Substitutions in a nanobody against an acyl carrier protein

The target is the acyl carrier protein from Yersiniaceae.

Target sequence: MTIEHSHFCWLLDELTQIRSYAGQAQCIDRQSRLIIDLHLDSLEMLELVSSVEKYSQQPLEDRIWMEWYRVQDVLDYLVEASTVPEIVS

Starting nanobody, numbered sequentially along the chain: QWQLVESGGGLVQAGGSLRLSCTASGFTSRIVGMGWYRQTAGNEREWVAFIYPRLGPRYADSVKGRFTISRDNAKNTVYLQMNSLKPEDTAVYYCATIDLEDDDLPKYWGQGTPVTVSS

In silico complex, binder last:
């Protein structure tokens, strides 16, 4: 199991919890659009941003997350953040 | 066949500047980040700086404020501008990349370019 896959599993769990009031679990994949497919509103998006900041242990600049469109965009950020050498386990 | 070609090393007096470059070519896997490590005799390689497509530049504390990393996407080239050089910066500087297969450690390394900072 790759490091990328582990990040993806965490992200899926987080998105599922953020959408807890959406009812039925929908299939979420890398191509799912955060607003259009997953229906995240402004508060849910900020909740995701906060969770990613805590998980990655990197400050998350507004200019970065404001460009997130699909689940893949968040995953790409997580992978990059995890490779910074100063991040100690 | 992949290549990482470093250049720009040399001899410089303390307080001086050098600019290193690293050009990547021939990679078949997706590269997550690019940058530099450095190594002095008898020591492990020390991380210096990396630049990422989304995250941007990141620096080791020892060089923050003195070194600047940048990327020219058209040339697939990363630059390290080293200012206010100190004798402690003397090392062989290695260009390095990370791909998706091993996110924790650089997988691909250049041959190195020596930098000597005289006092």
């Amino acid at each position: 199991m790759t490091i990328e896959h582990s990040h993806f599993c965490w992200l899926l769990d987080e998105l599922t919890q953020i959408r807890s009031y959406a009812g039925q679990a929908q299939c979420i994949d890398r191509q799912s659009r955060l607003i259009i497919d997953l229906h995240l509103d402004s508060l849910e998006m900020l909740e995701l941003v906060s969770s990613v900041e805590k998980y990655s242990q990197q400050p998350l600049e507004d200019r970065i997350w404001m460009e997130w469109y699909r689940v893949q965009d968040v995953l790409d950020y997580l992978v990059e953040a995890s490779t910074v050498p100063e991040i100690v386990s | 066949q992949w290549q990482l070609v470093e250049s720009g090393g040399g001899l410089v007096q303390a307080g001086g500047s050098l600019r290193l470059s690293c050009t990547a070519s021939g990679f078949t896997s997706r590269i997550v980040g690019m940058g530099w490590y450095r190594q002095t005799a008898g020591n492990e390689r020390e991380w210096v700086a990396f630049i990422y497509p989304r995250l941007g530049p990141r620096y080791a504390d020892s060089v923050k404020g003195r070194f600047t990393i940048s990327r020219d996407n058209a040339k697939n080239t990363v630059y390290l501008q080293m200012n206010s050089l100190k004798p402690e910066d003397t090392a062989v500087y290695y260009c390095a990349t990370i791909d998706l297969e091993d996110d924790d450690l650089p997988k691909y390394w250049g041959q190195g370019t020596p930098v000597t900072v005289s006092s």

All structures here are predicted, and the binding outcomes are computed from their interfaces rather than measured.

The first trial makes Y52H in the binder's CDR2. Tyr52 rests against target Glu80, Thr83 and Val84, hydrogen bonding to Thr83 and to the backbone of Thr83 and Val84. Predicted binding deteriorates sharply. The variant has no reliable placement, perhaps because histidine is too short to reproduce the packing and the reach of the hydroxyl.

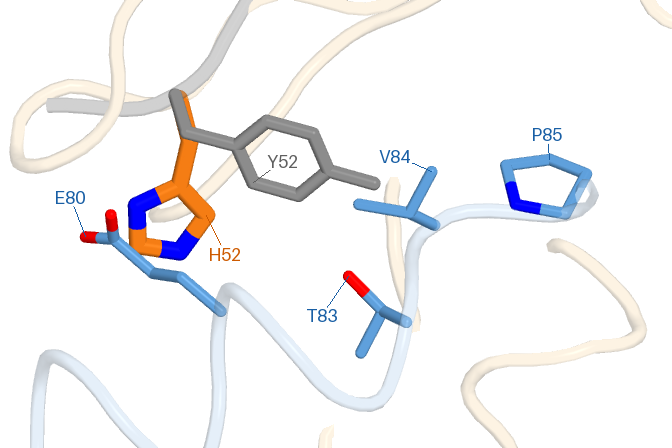
Y52H laid onto the earlier pose, with the old side chain gray, the new one orange, and target Glu80, Thr83, Val84 and Pro85 blue. These views use one predicted model apiece and draw its polar contacts as dashes; the text counts only contacts that most of the models share.

Next, P53K replaces a CDR2 proline lying against target Glu80. The modelled interaction benefits, and this variant becomes the parent sequence, on which further substitutions are made. Lys53 only grazes Glu80, but binder Val32 gains target Thr83, while framework Tyr37 meets target Val88 and hydrogen bonds to the Pro85 backbone. Binder Tyr52 loses Val84 and its bond to the Thr83 side chain. Removing the proline may let the nanobody settle differently.

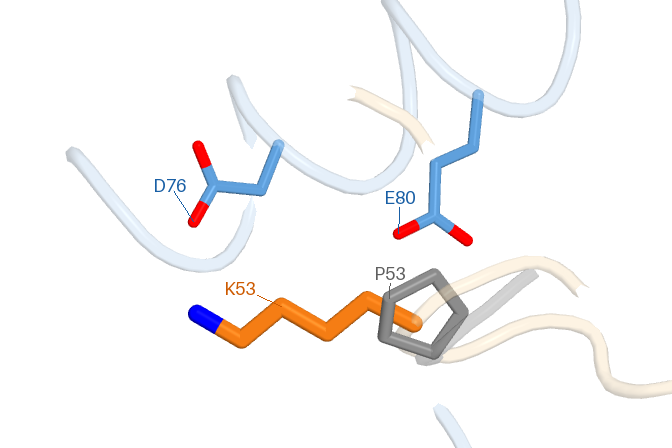
P53K beside target Asp76 and Glu80.

Y52N and D104I come together. Binder Tyr52 now contacts target Glu80, Thr83 and Pro85, and Asp104 in CDR3 touches target Ile3. The pair is predicted to make the binder far less potent. No dependable complex emerges; losing the aromatic ring is a plausible cause, though the substitutions cannot be separated.

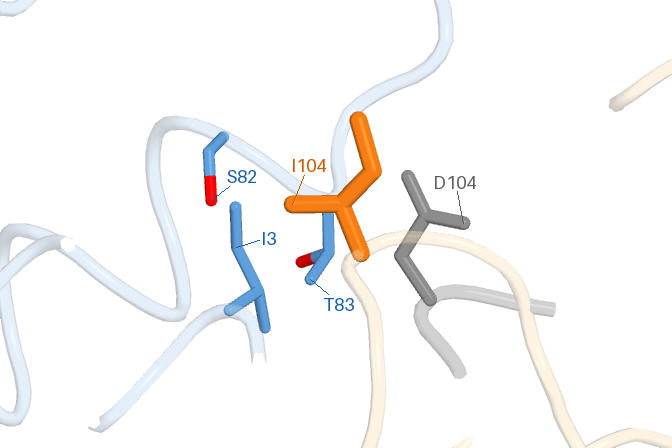
D104I with target Ile3, Ser82 and Thr83.

V32R alters a CDR1 valine that sits against target Glu80 and Thr83. Computed binding deteriorates greatly. The binding mode becomes uncertain, and I suspect arginine is too bulky here, despite the acidic residues nearby.

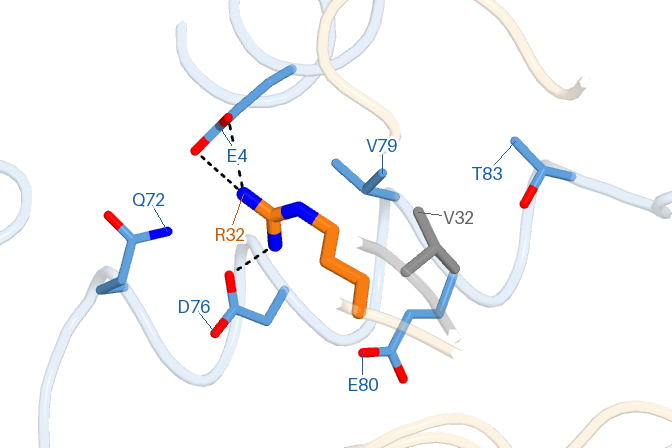
V32R among target Asp76, Val79, Glu80 and Thr83.

R30L with V32H changes that valine again, along with the CDR1 arginine that forms a salt bridge to target Glu4 near the target's own Arg30. The predicted interaction suffers badly. With no convincing pose to inspect, lost charge pairing and crowding at position 32 both remain possible explanations.

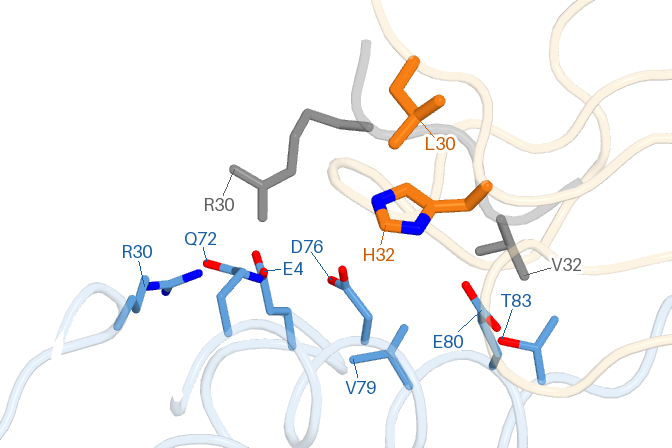
R30L and V32H with target Glu4, Arg30, Glu80 and Thr83.

D103G removes a CDR3 aspartate that has no persistent contact with the target. It is expected to make the binder more potent, and it joins the parent sequence. Gly103 has no steady partner either, so the contacts do not explain the gain. Extra backbone freedom might contribute.

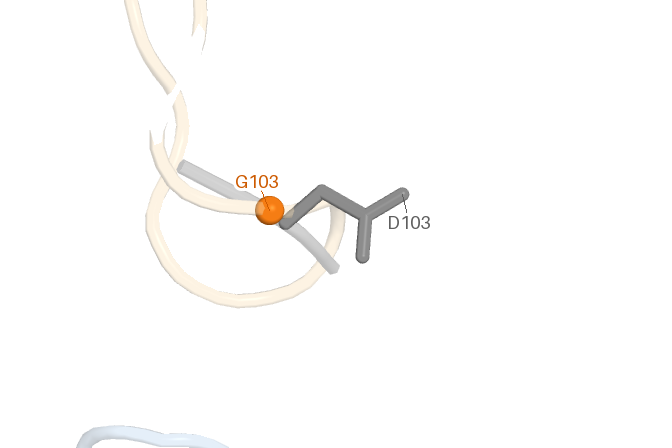
D103G, with no target residue near enough to draw.

R54K swaps a CDR2 arginine that lies along target Asp73, Asp76 and Glu80, pairing with Asp73 and bonding through its backbone to Glu80. Predicted binding remains comparable, and the parent sequence keeps arginine. Lysine retains only the packing and backbone bond with Glu80, suggesting that the Asp73 salt bridge is dispensable.

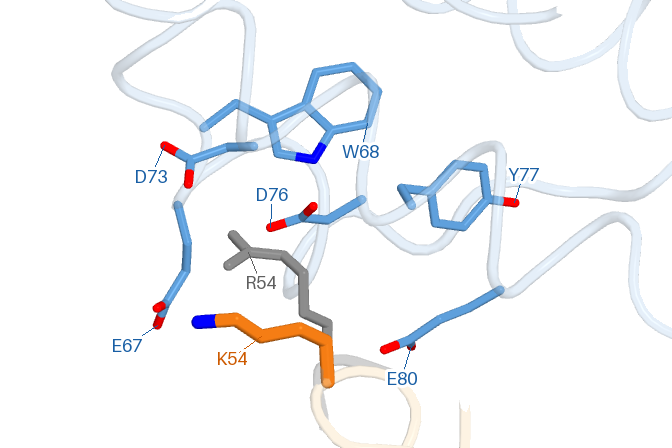
R54K near target Asp73, Asp76, Tyr77 and Glu80.

R30S changes binder Arg30, which now forms salt bridges with target Glu4 and Asp76. The modelled interaction suffers severely. The nanobody cannot be placed with confidence, presumably because serine has neither the charge nor the length to link these acids.

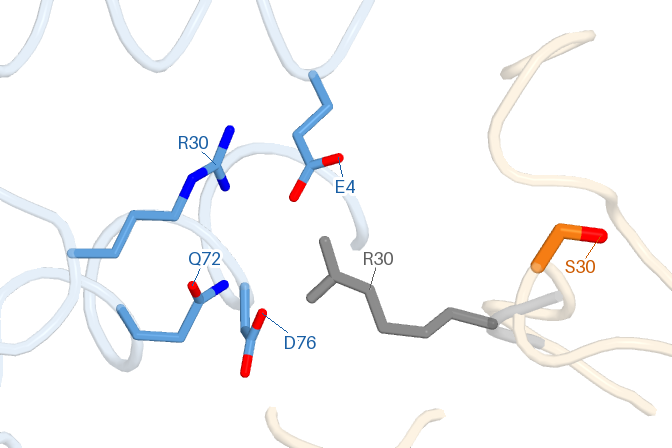
R30S facing target Glu4, Arg30, Gln72 and Asp76.

Y52M replaces the tyrosine, which in this parent sequence contacts target Glu80 and Pro85 and hydrogen bonds to Thr83 and the Glu80 backbone. The prediction is a much less potent binder. No clear pose results, which suggests that a flexible hydrophobic chain cannot stand in for a ring bearing a hydrogen bond donor.

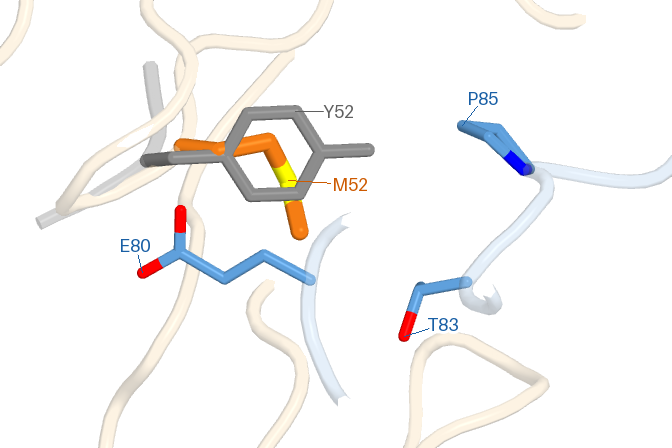
Y52M with target Glu80, Thr83 and Pro85.

V32H is now tried alone, at a valine touching target Glu80. Computed binding deteriorates markedly. The complex is again poorly defined, even with binder Arg30 intact. As with arginine, a larger polar side chain probably fits poorly against the target helix.

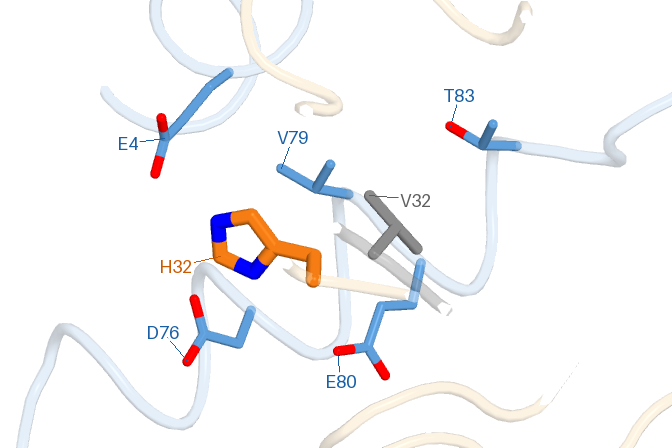
V32H near target Val79, Glu80 and Thr83.

Y52E and R58D put acids into CDR2. Tyr52 engages target Glu80, Thr83 and Pro85, whereas binder Arg58 now has no regular partner. The predicted interaction suffers heavily. There is no trustworthy pose; losing the ring and adding negative charge near an acidic surface could both contribute.

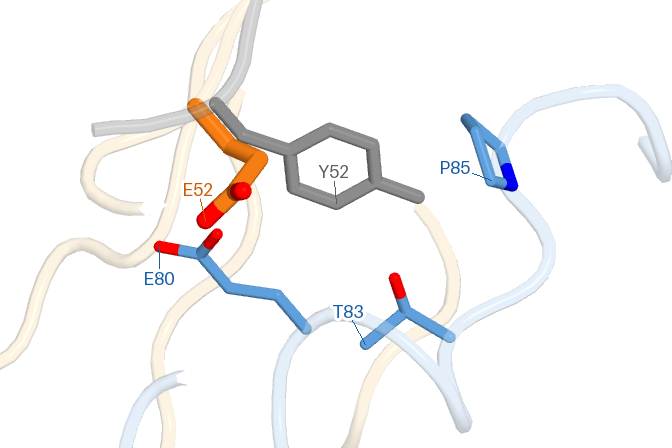
Y52E laid onto the earlier pose, beside target Glu80, Thr83 and Pro85.

R30I puts a branched hydrocarbon in place of the arginine paired with target Glu4 and Asp76. It is expected to leave the binder far less potent. No settled arrangement is found. Taken with serine, this points to a need for a long, positive side chain.

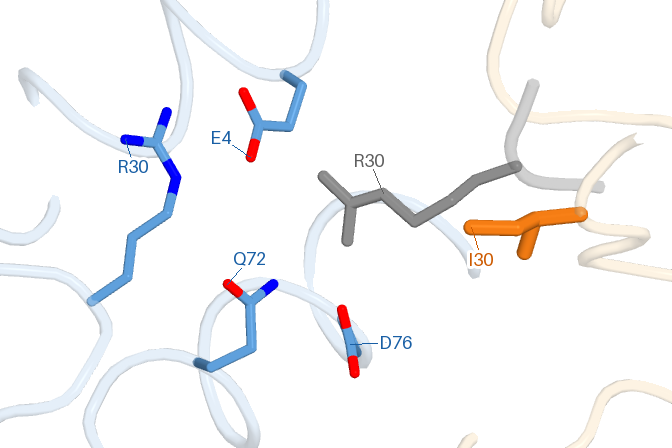
R30I with target Glu4, Arg30, Gln72 and Asp76.

D99E and P106K both fall in CDR3, where Asp99 has no lasting target contact and Pro106 leans on target Pro85. Predicted binding improves greatly, and both enter the parent sequence. Neither new side chain holds the target steadily. Instead, the backbone of binder Gly103 hydrogen bonds to target Thr2 and to the main chain of Ile3 and Glu4, while binder Ile98 and Leu105 release target Pro85 and Ile87, respectively. The loop seems to rearrange against the target's N-terminus, though neither substitution can be credited alone.

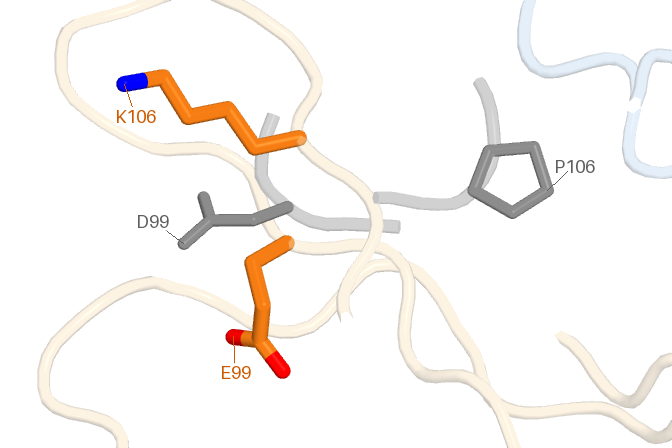
D99E and P106K, with the old binder laid onto the new pose and no target residue near enough to draw.

Y52W is paired with R54N. Binder Tyr52 touches target Glu80 and bonds to the Thr83 backbone, while Arg54 forms salt bridges with target Asp76 and Glu80. The modelled interaction suffers. Trp52 lies against Glu80 and Pro85 and bonds to the Glu80 backbone; Asn54 hydrogen bonds to Glu80 but makes no salt bridges. Target Val88 also trades binder Tyr37 and Arg45 for Ile98 and Leu105. Either the lost charge or a shift around the larger ring could be responsible.

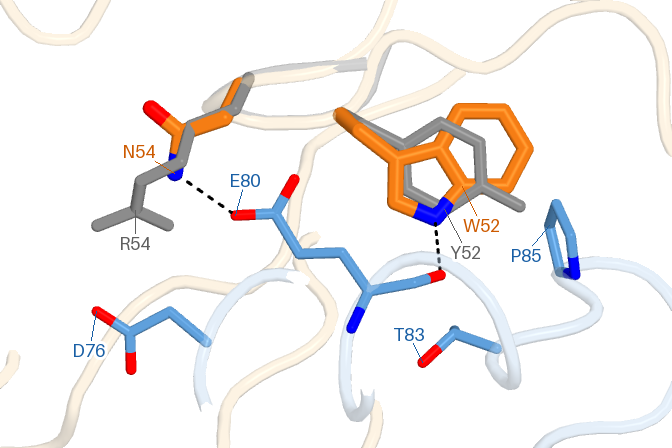
Y52W and R54N with target Asp76, Glu80, Thr83 and Pro85.

D104Y replaces a CDR3 aspartate that contacts target Thr2 and hydrogen bonds to the Ile3 backbone. The binder is predicted to become less potent. Tyrosine still touches Thr2, but the Ile3 bond disappears, as does the bond from binder Gly103 to Thr2. The small carboxylate probably helps hold the loop against the N-terminus.

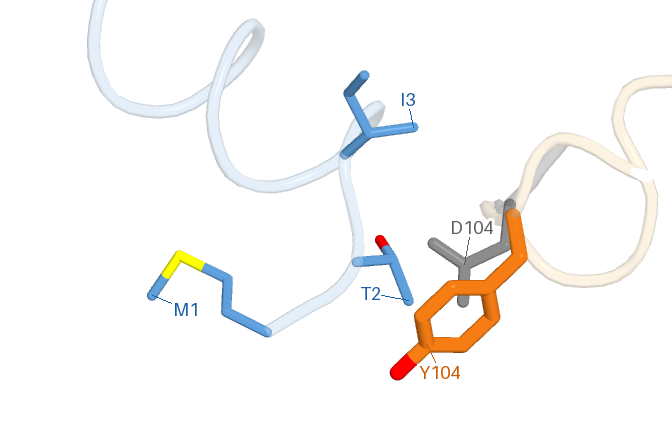
D104Y beside target Met1, Thr2 and Ile3.

R54F and I98Y replace the arginine paired with target Asp76 and Glu80 and a CDR3 isoleucine resting on target Thr83. Computed binding deteriorates steeply. Both rings keep the old packing partners, but position 54 loses its salt bridges, and, among other shifts, binder Arg30 parts from target Glu4. Weaker charge pairing is a likely cause, though either substitution could drive the loss.

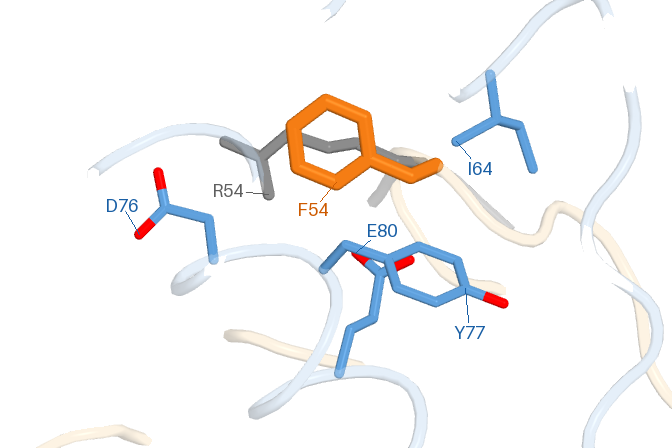
R54F among target Ile64, Asp76, Tyr77 and Glu80.

G103E adds a side chain to the glycine whose backbone bonds to target Thr2, Ile3 and Glu4. The predicted interaction is essentially unaffected, and the parent sequence keeps glycine. Glu103 bonds to Thr2, keeps the Glu4 backbone bond and forms a salt bridge with target Arg30. Losing the Ile3 bond and approaching the like charge of Glu4 may cancel the gains.

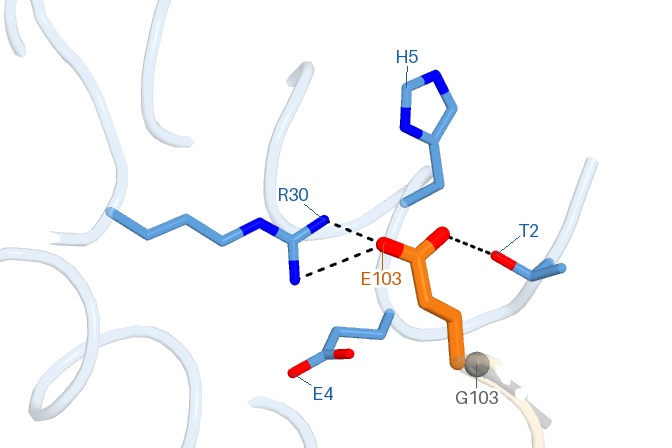
G103E with target Thr2, Glu4, His5 and Arg30.

The best design of the series carries P53K, D99E, D103G and P106K. It has a confidently modelled interface and is predicted to bind far better than the starting nanobody.

Its sequence: QWQLVESGGGLVQAGGSLRLSCTASGFTSRIVGMGWYRQTAGNEREWVAFIYKRLGPRYADSVKGRFTISRDNAKNTVYLQMNSLKPEDTAVYYCATIELEDGDLKKYWGQGTPVTVSS

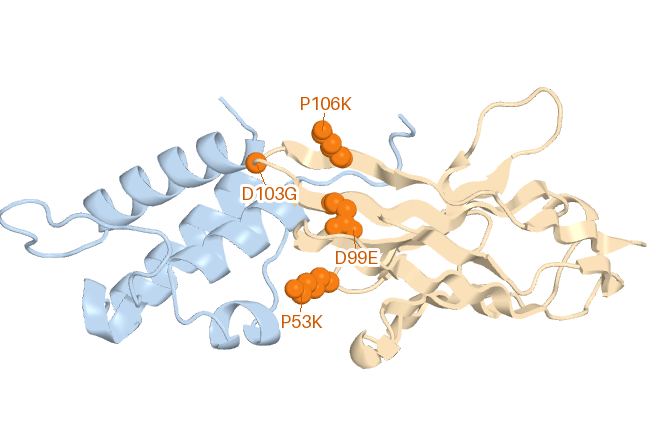
The whole final complex, with the target pale blue, the binder pale orange and side chains differing from the start as orange spheres.

The predictions favor a binder that meets the target's acidic helical surface with positive charge and close packing. Binder Arg30 should stay, reaching target Glu4 and Asp76, along with a compact valine at 32 and tyrosine at 52 against target Glu80 and Thr83. Position 54 accepts arginine or lysine; neutral residues there fare worse, although they are tried only alongside other substitutions. Framework Tyr37, Arg45, Trp47 and Trp109 cover the target's tail around Pro85 and Val88, but their importance is untested.

In CDR3, the models favor backbone hydrogen bonds to the target's N-terminus, with glycine or glutamate at 103, aspartate at 104, and Glu99 and Lys106 as a pair. That pair, like lysine in place of proline at 53 in CDR2, seems to help through positioning more than direct contact. The changes to avoid are uncharged residues at 30, larger polar ones at 32, smaller or nonaromatic ones at 52, and bulky replacements for Asp104.